# Substitutions in a minibinder against Vibrionaceae protein YifE

The surface that this binder covered on protein YifE, from Vibrionaceae, consisted of two short helical stretches and the loops beside them. It offered positively charged side chains, an exposed isoleucine and backbone groups available for hydrogen bonding.

Target sequence: MFSGQKFFDDKHFPKGFARSGYFTIKEAQLLESCGRTMKALFDGTMVPQDEEQQKFVDEVKGRRAAESSYALCWLKYLKEINHKHVVYNLCSTSRSSASEDYSDLEADE

Starting minibinder, 75 residues: SYAMFLAAAQEIVDYVEEYDLDEIREMLRKGESEDEIIDVLLRYFRADVEELGLPEIVKRIARERLRRVVRRLRQ

Folding the sequences together gives this model.
Amino acid sequence: MFSGQKFFDDKHFPKGFARSGYFTIKEAQLLESCGRTMKALFDGTMVPQDEEQQKFVDEVKGRRAAESSYALCWLKYLKEINHKHVVYNLCSTSRSSASEDYSDLEADE
Amino acid sequence: SYAMFLAAAQEIVDYVEEYDLDEIREMLRKGESEDEIIDVLLRYFRADVEELGLPEIVKRIARERLRRVVRRLRQ
Repeated sequence: MFSGQKFFDDKHFPKGFARSGYFTIKEAQLLESCGRTMKALFDGTMVPQDEEQQKFVDEVKGRRAAESSYALCWLKYLKEINHKHVVYNLCSTSRSSASEDYSDLEADE
Repeated sequence: SYAMFLAAAQEIVDYVEEYDLDEIREMLRKGESEDEIIDVLLRYFRADVEELGLPEIVKRIARERLRRVVRRLRQ
């Protein structure tokens, strides 16, 4: 599960996972060290390379009960960014095919 | 157990010593009180404290140990 580069999410956690108050030290370290691999497996851009990775995919996709520290941590991360989704999503759709969200933001300015 | 609470508090302090000393120095330069600084630091570790189910005792231990760190940096 270890990736060679650290995972960050500056949009949702501008001071890092460990400074958010939502993640324990261990959870933040796991996200930083393994988050790129967990994201790639979750998004389907990476095929599972071993049993650990296959178990993770099955857990986060709901095919088995989530019990690994990777799956529990990743699902917690998804839950926290979903709580923040409303605020951050308003700007991200302005460049896509659905530009109507951008028009709403202009009204607020 | 008490030993688990001591270990959890020490893990918080070790993390602060590794990553947060510059932030503490800045808060001291701005004239923030010892207790204000400790309150800021402990907000970062809310999840760690809550995981143990007795957050007040872990917070009390962590506050005492973090106070020593802050006092050291004031020197």

Binding was never measured, and every structure and outcome described here came from computational prediction. Target residues are always labelled as such below, and all others belong to the binder.

Two binder helices formed the starting interface. On the first, Glu11 and Asp20 made salt bridges with target Lys26 and Arg19, respectively, while Tyr15 lay across target Ala18, Arg19 and Ile25. On the second, Tyr44 met target Arg19, Phe45 met target Ile25, and Ala47 and Asp48 covered target Tyr22 through Ile25. Each design was made from the best one so far, called the parent, and compared with it.

## Design 1

The binder was changed by substituting glutamate 32 to leucine. Predicted binding improved.

This loop position had no lasting contact with the target as either residue. Elsewhere, Ala47 gained a backbone hydrogen bond with target Gly21, and Tyr15 left target Ala18. Any benefit was presumably indirect, since local contacts did not explain it. Leu32 was carried forward.

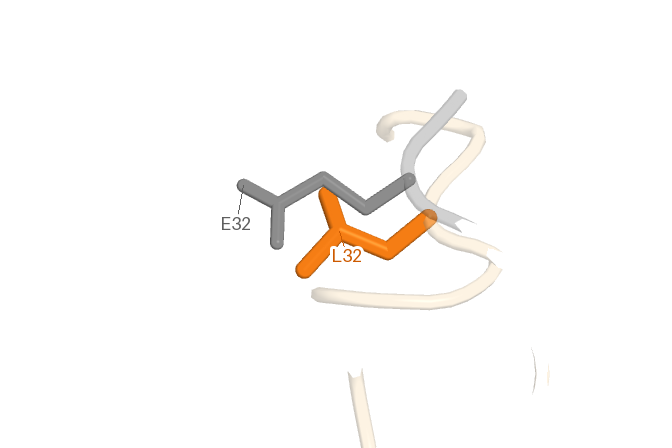
Glutamate 32 to leucine, with the old side chain gray and the new one orange; target residues, blue in the close-ups, are too distant to appear here. The close-ups each come from a single predicted structure, whose polar contacts are dashed; the discussion ignores those that don't recur across predictions.

## Design 2

Against the target, the isoleucine 12 to alanine variant was predicted to perform worse than the parent.

Both side chains, on the first helix, only grazed target Ile25. Tyr15 and Asp20 gained packing around target Arg19, but Glu11 came away from target Ile25, and Arg46 and Ala47 lost their contacts with target Gly21. Isoleucine may have supported the arrangement of the helices, and it was retained.

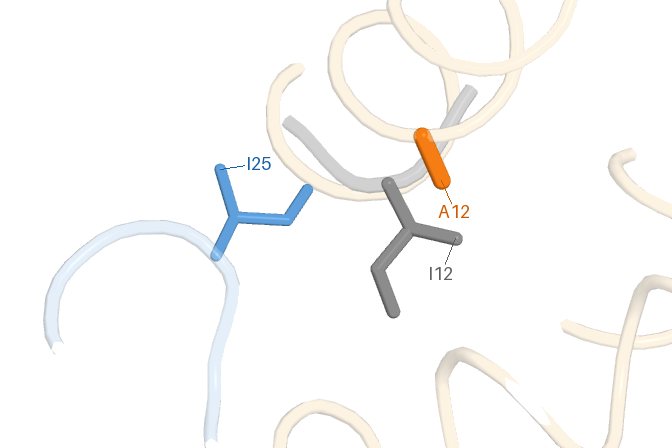
Isoleucine 12 to alanine, beside target Ile25.

## Design 3

Relative to the parent, isoleucine 12 to valine with arginine 43 to histidine was predicted to leave a far poorer binder.

Ile12 had only brushed target Ile25, as Arg43 had target Gly21, yet the variant could not be placed reliably. Such marginal contacts did not explain the loss, and neither substitution could be blamed alone. Both were dropped.

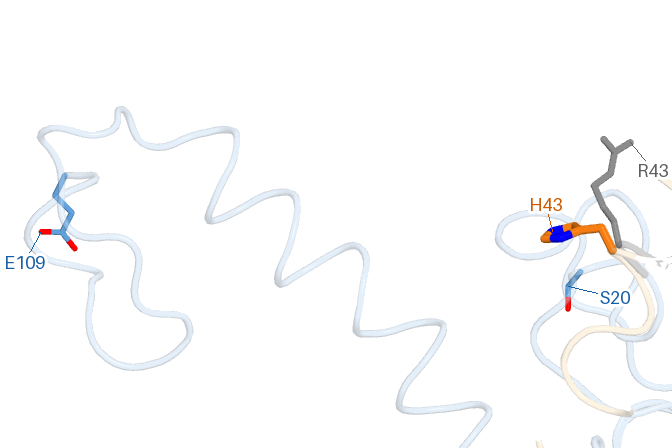
Arginine 43 to histidine, with target Ser20 and Glu109.

## Design 4

The second helix received two substitutions, tyrosine 44 to methionine and aspartate 48 to asparagine. What followed was a gain in modelled binding.

Met44 kept the packing against target Arg19 and added a backbone hydrogen bond with target Gly21, while Ala47 lost its own. Asn48, like aspartate, rested on target Thr24 and Ile25 and hydrogen-bonded to the latter's backbone, a role that needed no charge. Phe45 gained contact with target Ala18 and Arg19, and Tyr15 regained target Ala18. This broader packing may have accounted for the gain. The substitutions entered the parent together.

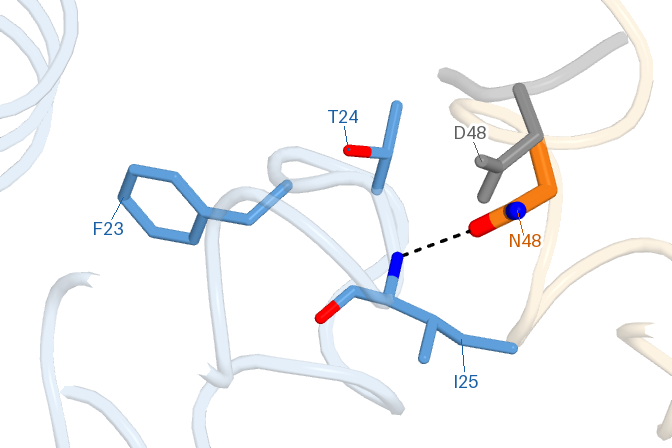
Aspartate 48 to asparagine, with target Phe23, Thr24 and Ile25.

## Design 5

The isoleucine 12 to arginine variant performed far worse than the parent in the prediction.

The light touch on target Ile25 gave way to a complex with no dependable geometry. Taken with the alanine result, this suggested that position 12 needed hydrophobic bulk, which a long, charged side chain supplied poorly. Ile12 stayed.

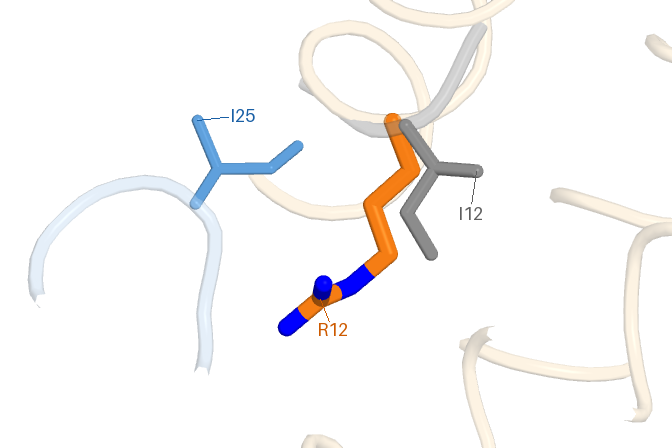
Isoleucine 12 to arginine, superimposed on the parent's pose near target Ile25.

## Design 6

Compared with the parent, glutamate 23 to serine with glutamate 51 to aspartate was expected to give a much weaker binder.

Glu23 had formed a salt bridge with target Lys15, and Glu51 had rested against target Thr24. The variant's position on the target was uncertain. Serine removed a charge and aspartate shortened the reach, so either could have contributed. Neither was kept.

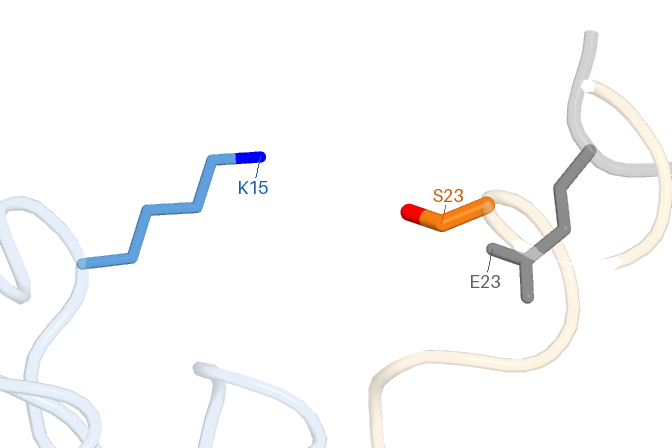
Glutamate 23 to serine, with target Lys15.

## Design 7

The binder was altered by tyrosine 19 to aspartate and asparagine 48 to isoleucine. The predicted consequence was severe impairment.

Tyr19 had made only glancing contact with target Arg19, whereas Asn48 had bonded to the backbone of target Ile25. An isoleucine side chain cannot form that hydrogen bond, which may explain why no reliable complex emerged, although Asp19 could also have mattered. The parent stood.

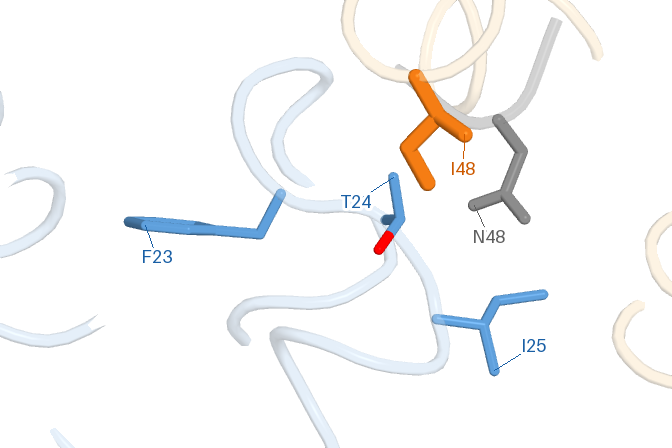
Asparagine 48 to isoleucine, overlaid on the parent's pose with target Phe23, Thr24 and Ile25.

## Design 8

Against the target, the variant combining tyrosine 15 to glutamate and glutamate 51 to leucine was computed to fare far worse than the parent.

Tyr15 had spanned target Ala18, Arg19 and Ile25, and Glu51 had met target Thr24. No convincing binding mode remained. Replacing a broad ring with a charge beside nonpolar residues was a plausible cause, but Leu51 could not be excluded. Both substitutions were discarded.

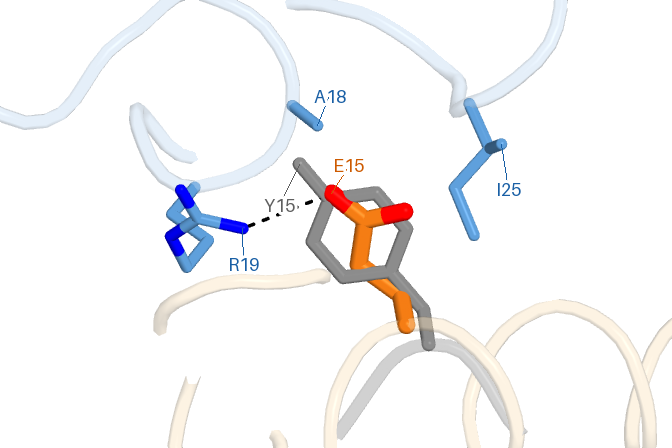
Tyrosine 15 to glutamate, with target Ala18, Arg19 and Ile25.

## Design 9

Against the parent, glutamate 11 to leucine with asparagine 48 to aspartate was predicted to leave a far poorer binder.

The variant had no well-defined placement. Leucine could not reproduce the salt bridge from Glu11 to target Lys26, whereas Asp48 had earlier made the same contacts as asparagine. Suspicion therefore fell on position 11, though the pair did not isolate it. Neither substitution was adopted.

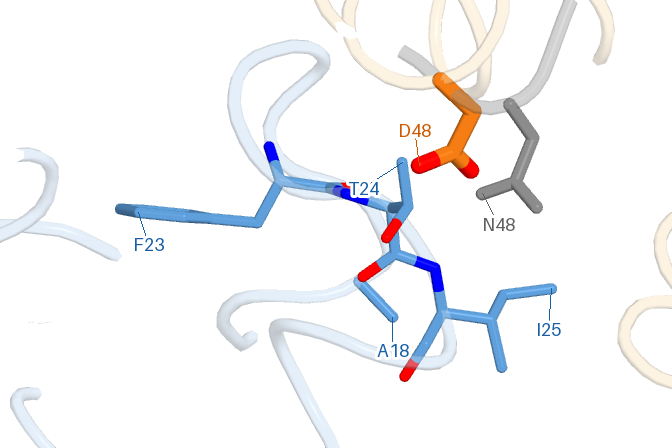
Asparagine 48 to aspartate, laid onto the parent's pose with target Ala18, Phe23, Thr24 and Ile25.

## Design 10

A single substitution was made, glutamate 11 to tyrosine. A steep fall in predicted binding followed.

Glu11 had touched target Ile25 while pairing with target Lys26, and without it the binder could not be positioned with confidence. A bulky neutral ring apparently made a poor replacement for an acid beside this lysine. Glu11 was retained.

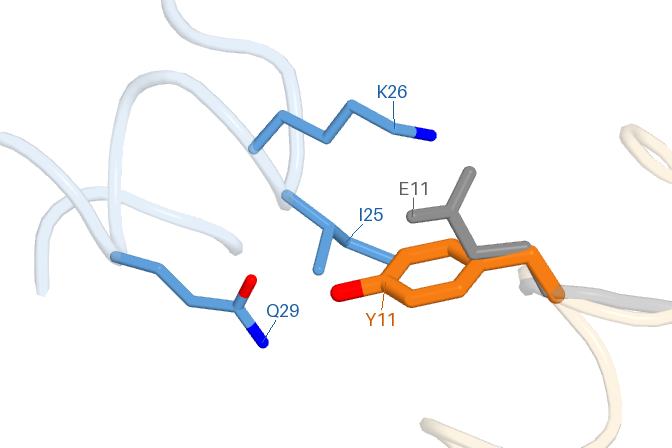
Glutamate 11 to tyrosine, superimposed on the parent's pose with target Ile25, Lys26 and Gln29.

## Design 11

In the modelling, the alanine 47 to leucine variant performed much worse than the parent.

Ala47 had sat against target Phe23 and Thr24, and the variant yielded no trustworthy complex. The second helix probably approached this target loop too closely to accommodate leucine. Alanine stayed.

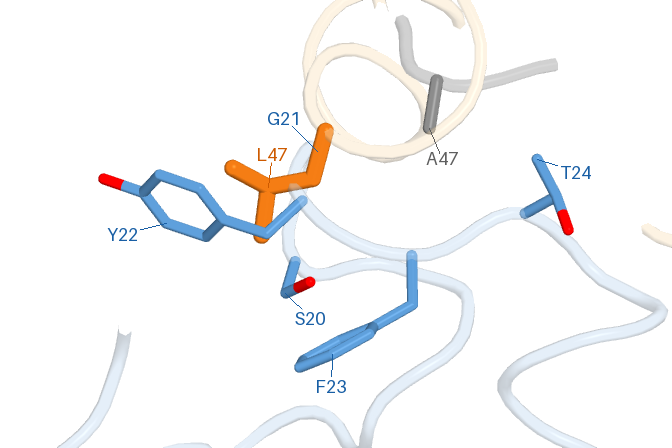
Alanine 47 to leucine, overlaid on the parent's pose with target Ser20 through Thr24.

## Design 12

Relative to the parent, methionine 44 to tyrosine with phenylalanine 45 to tyrosine was predicted to produce a better binder.

The restored Tyr44 kept methionine's contacts with target Arg19 and Gly21 and also reached target Lys15. Tyr45 covered target Ala18, Arg19 and Ile25, as phenylalanine had. Target Arg19 additionally gained a salt bridge with Glu23 and a hydrogen bond with the backbone of Tyr19. Aromatic rings pack well along lysine and arginine side chains, and the pair may have organized this basic patch. Both tyrosines were carried forward.

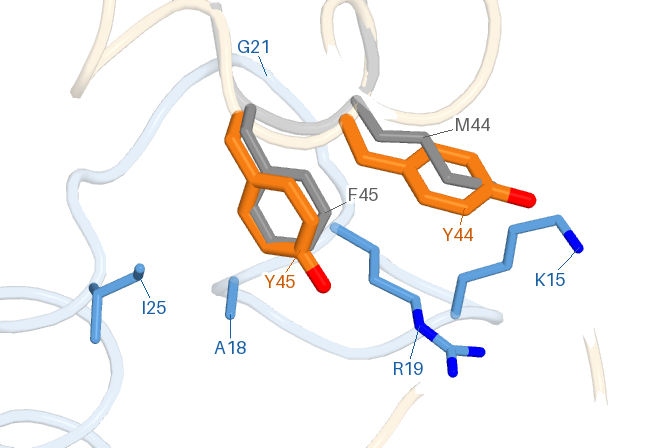
Methionine 44 to tyrosine and phenylalanine 45 to tyrosine, with target Lys15, Ala18, Arg19, Gly21 and Ile25.

## Design 13

The binder was changed by glutamate 11 to leucine and glutamate 51 to alanine. Computed binding was impaired.

Leu11 exchanged the salt bridge with target Lys26 for packing against target Ile25, while position 51 only skimmed target Thr24 before and after. The nonpolar contact seemingly did not repay the loss of the two acids, and the parent was kept.

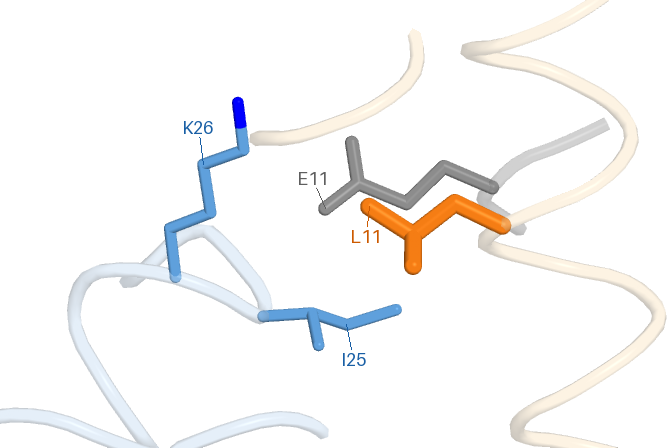
Glutamate 11 to leucine, with target Ile25 and Lys26.

## Design 14

The variant carrying aspartate 20 to leucine and glutamate 23 to lysine was predicted to perform far below the parent.

Asp20 had paired with target Arg19, and Glu23 with target Lys15 and Arg19. Removing one charge and reversing the other probably turned attraction into repulsion, and no credible arrangement was found. Both acids were retained.

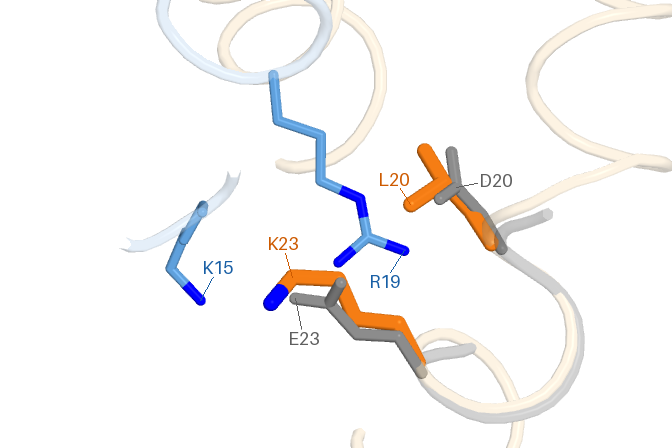
Aspartate 20 to leucine and glutamate 23 to lysine, laid onto the parent's pose with target Lys15 and Arg19.

## Design 15

Against the parent, aspartate 20 to asparagine with glutamate 23 to arginine was expected to leave a much poorer binder.

The same salt-bridging acids were removed, and placement was again uncertain. Preserving size and polarity at position 20 did not rescue a binder with a positive residue at 23, consistent with a need for negative charge here. The pair was set aside.

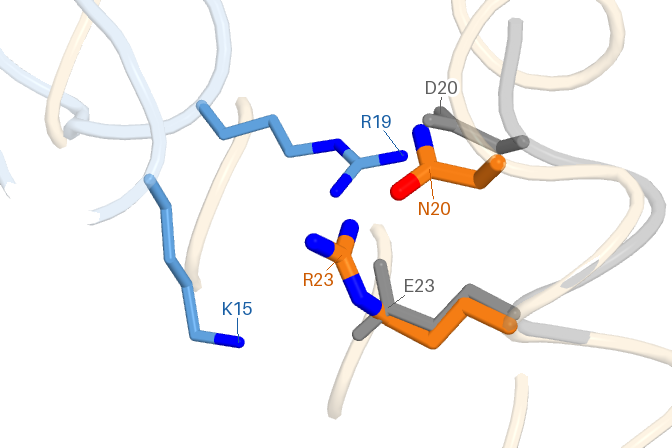
Aspartate 20 to asparagine and glutamate 23 to arginine, superimposed on the parent's pose with target Lys15 and Arg19.

## Design 16

The substitutions were glutamate 11 to tyrosine and tyrosine 44 to methionine. What followed was a large loss of predicted binding.

Tyr11 lay against target Ile25 but gave up the salt bridge with target Lys26. Met44 held target Arg19 and Gly21 but lost target Lys15, and Glu23 no longer paired with target Arg19. Design 10 suggested that Tyr11 was costly by itself, although methionine may have added to the loss. Neither was kept.

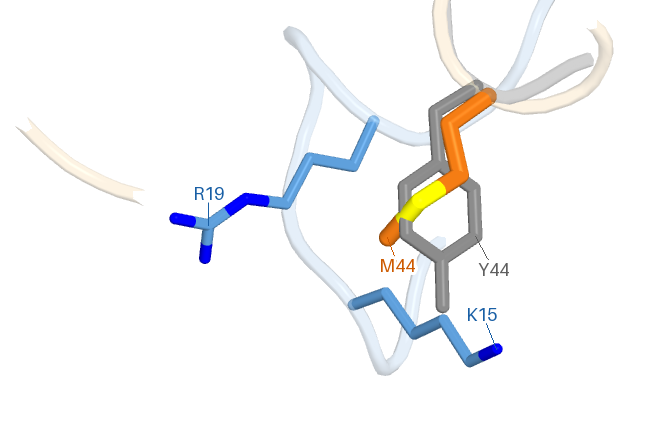
Tyrosine 44 to methionine, with target Lys15 and Arg19.

## Design 17

Against the target, the variant with glutamate 11 to aspartate and tyrosine 15 to glutamine was predicted to perform about on par with the parent.

Asp11 lost the salt bridge with target Lys26 and merely brushed target Ile25. Gln15 kept target Ile25 but lost target Ala18, and Tyr45 left target Arg19. The contacts did not explain why these losses cost so little. Possibly a negative charge near target Lys26 mattered more than a direct salt bridge. The parent was not replaced.

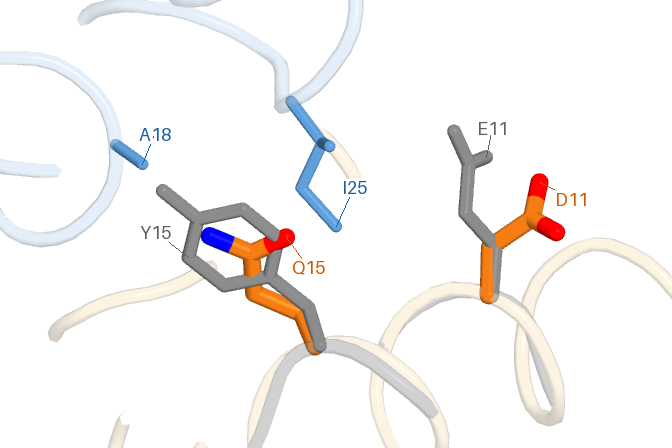
Glutamate 11 to aspartate and tyrosine 15 to glutamine, with the parent laid onto the new pose beside target Ala18 and Ile25.

## The final design

Design 12 was the best overall, with a confidently modelled interface and far better predicted binding than the start. It carried glutamate 32 to leucine, phenylalanine 45 to tyrosine and aspartate 48 to asparagine, position 44 having returned to tyrosine.

Final sequence: SYAMFLAAAQEIVDYVEEYDLDEIREMLRKGLSEDEIIDVLLRYYRANVEELGLPEIVKRIARERLRRVVRRLRQ

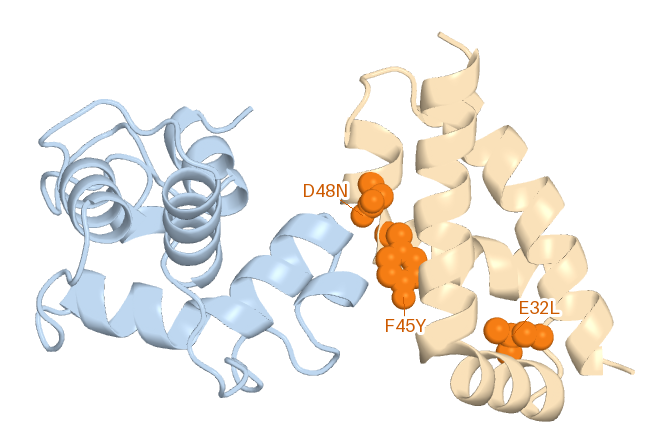
The final complex, with the target pale blue, the binder pale orange and the side chains that differ from the start shown as orange spheres.

## What this target wants from a binder

On the first helix, the predictions favored acids facing the target's basic residues: Asp20 and Glu23 opposite target Arg19 and Lys15, and an acid at position 11 near target Lys26. They also preferred isoleucine at position 12, probably as structural support. Tyr15 covered target Ala18 and Ile25, though glutamine was tolerated there alongside Asp11.

On the second helix, they favored tyrosines at 44 and 45, tested as a pair, over target Lys15, Ala18, Arg19 and Ile25. Tyr44 and Arg46 hydrogen-bonded to the backbone of target Gly21, a small Ala47 fitted against the target loop, and a polar Asn48 bonded to the backbone of target Ile25. Away from the interface, leucine was preferred to glutamate at 32.

The predictions disfavored tyrosine at 11, alanine or arginine at 12, and leucine at 47. On the less direct evidence of paired substitutions, they also argued against leucine at 11, glutamate at 15, isoleucine at 48, and removing or reversing the negative charges at 20 and 23.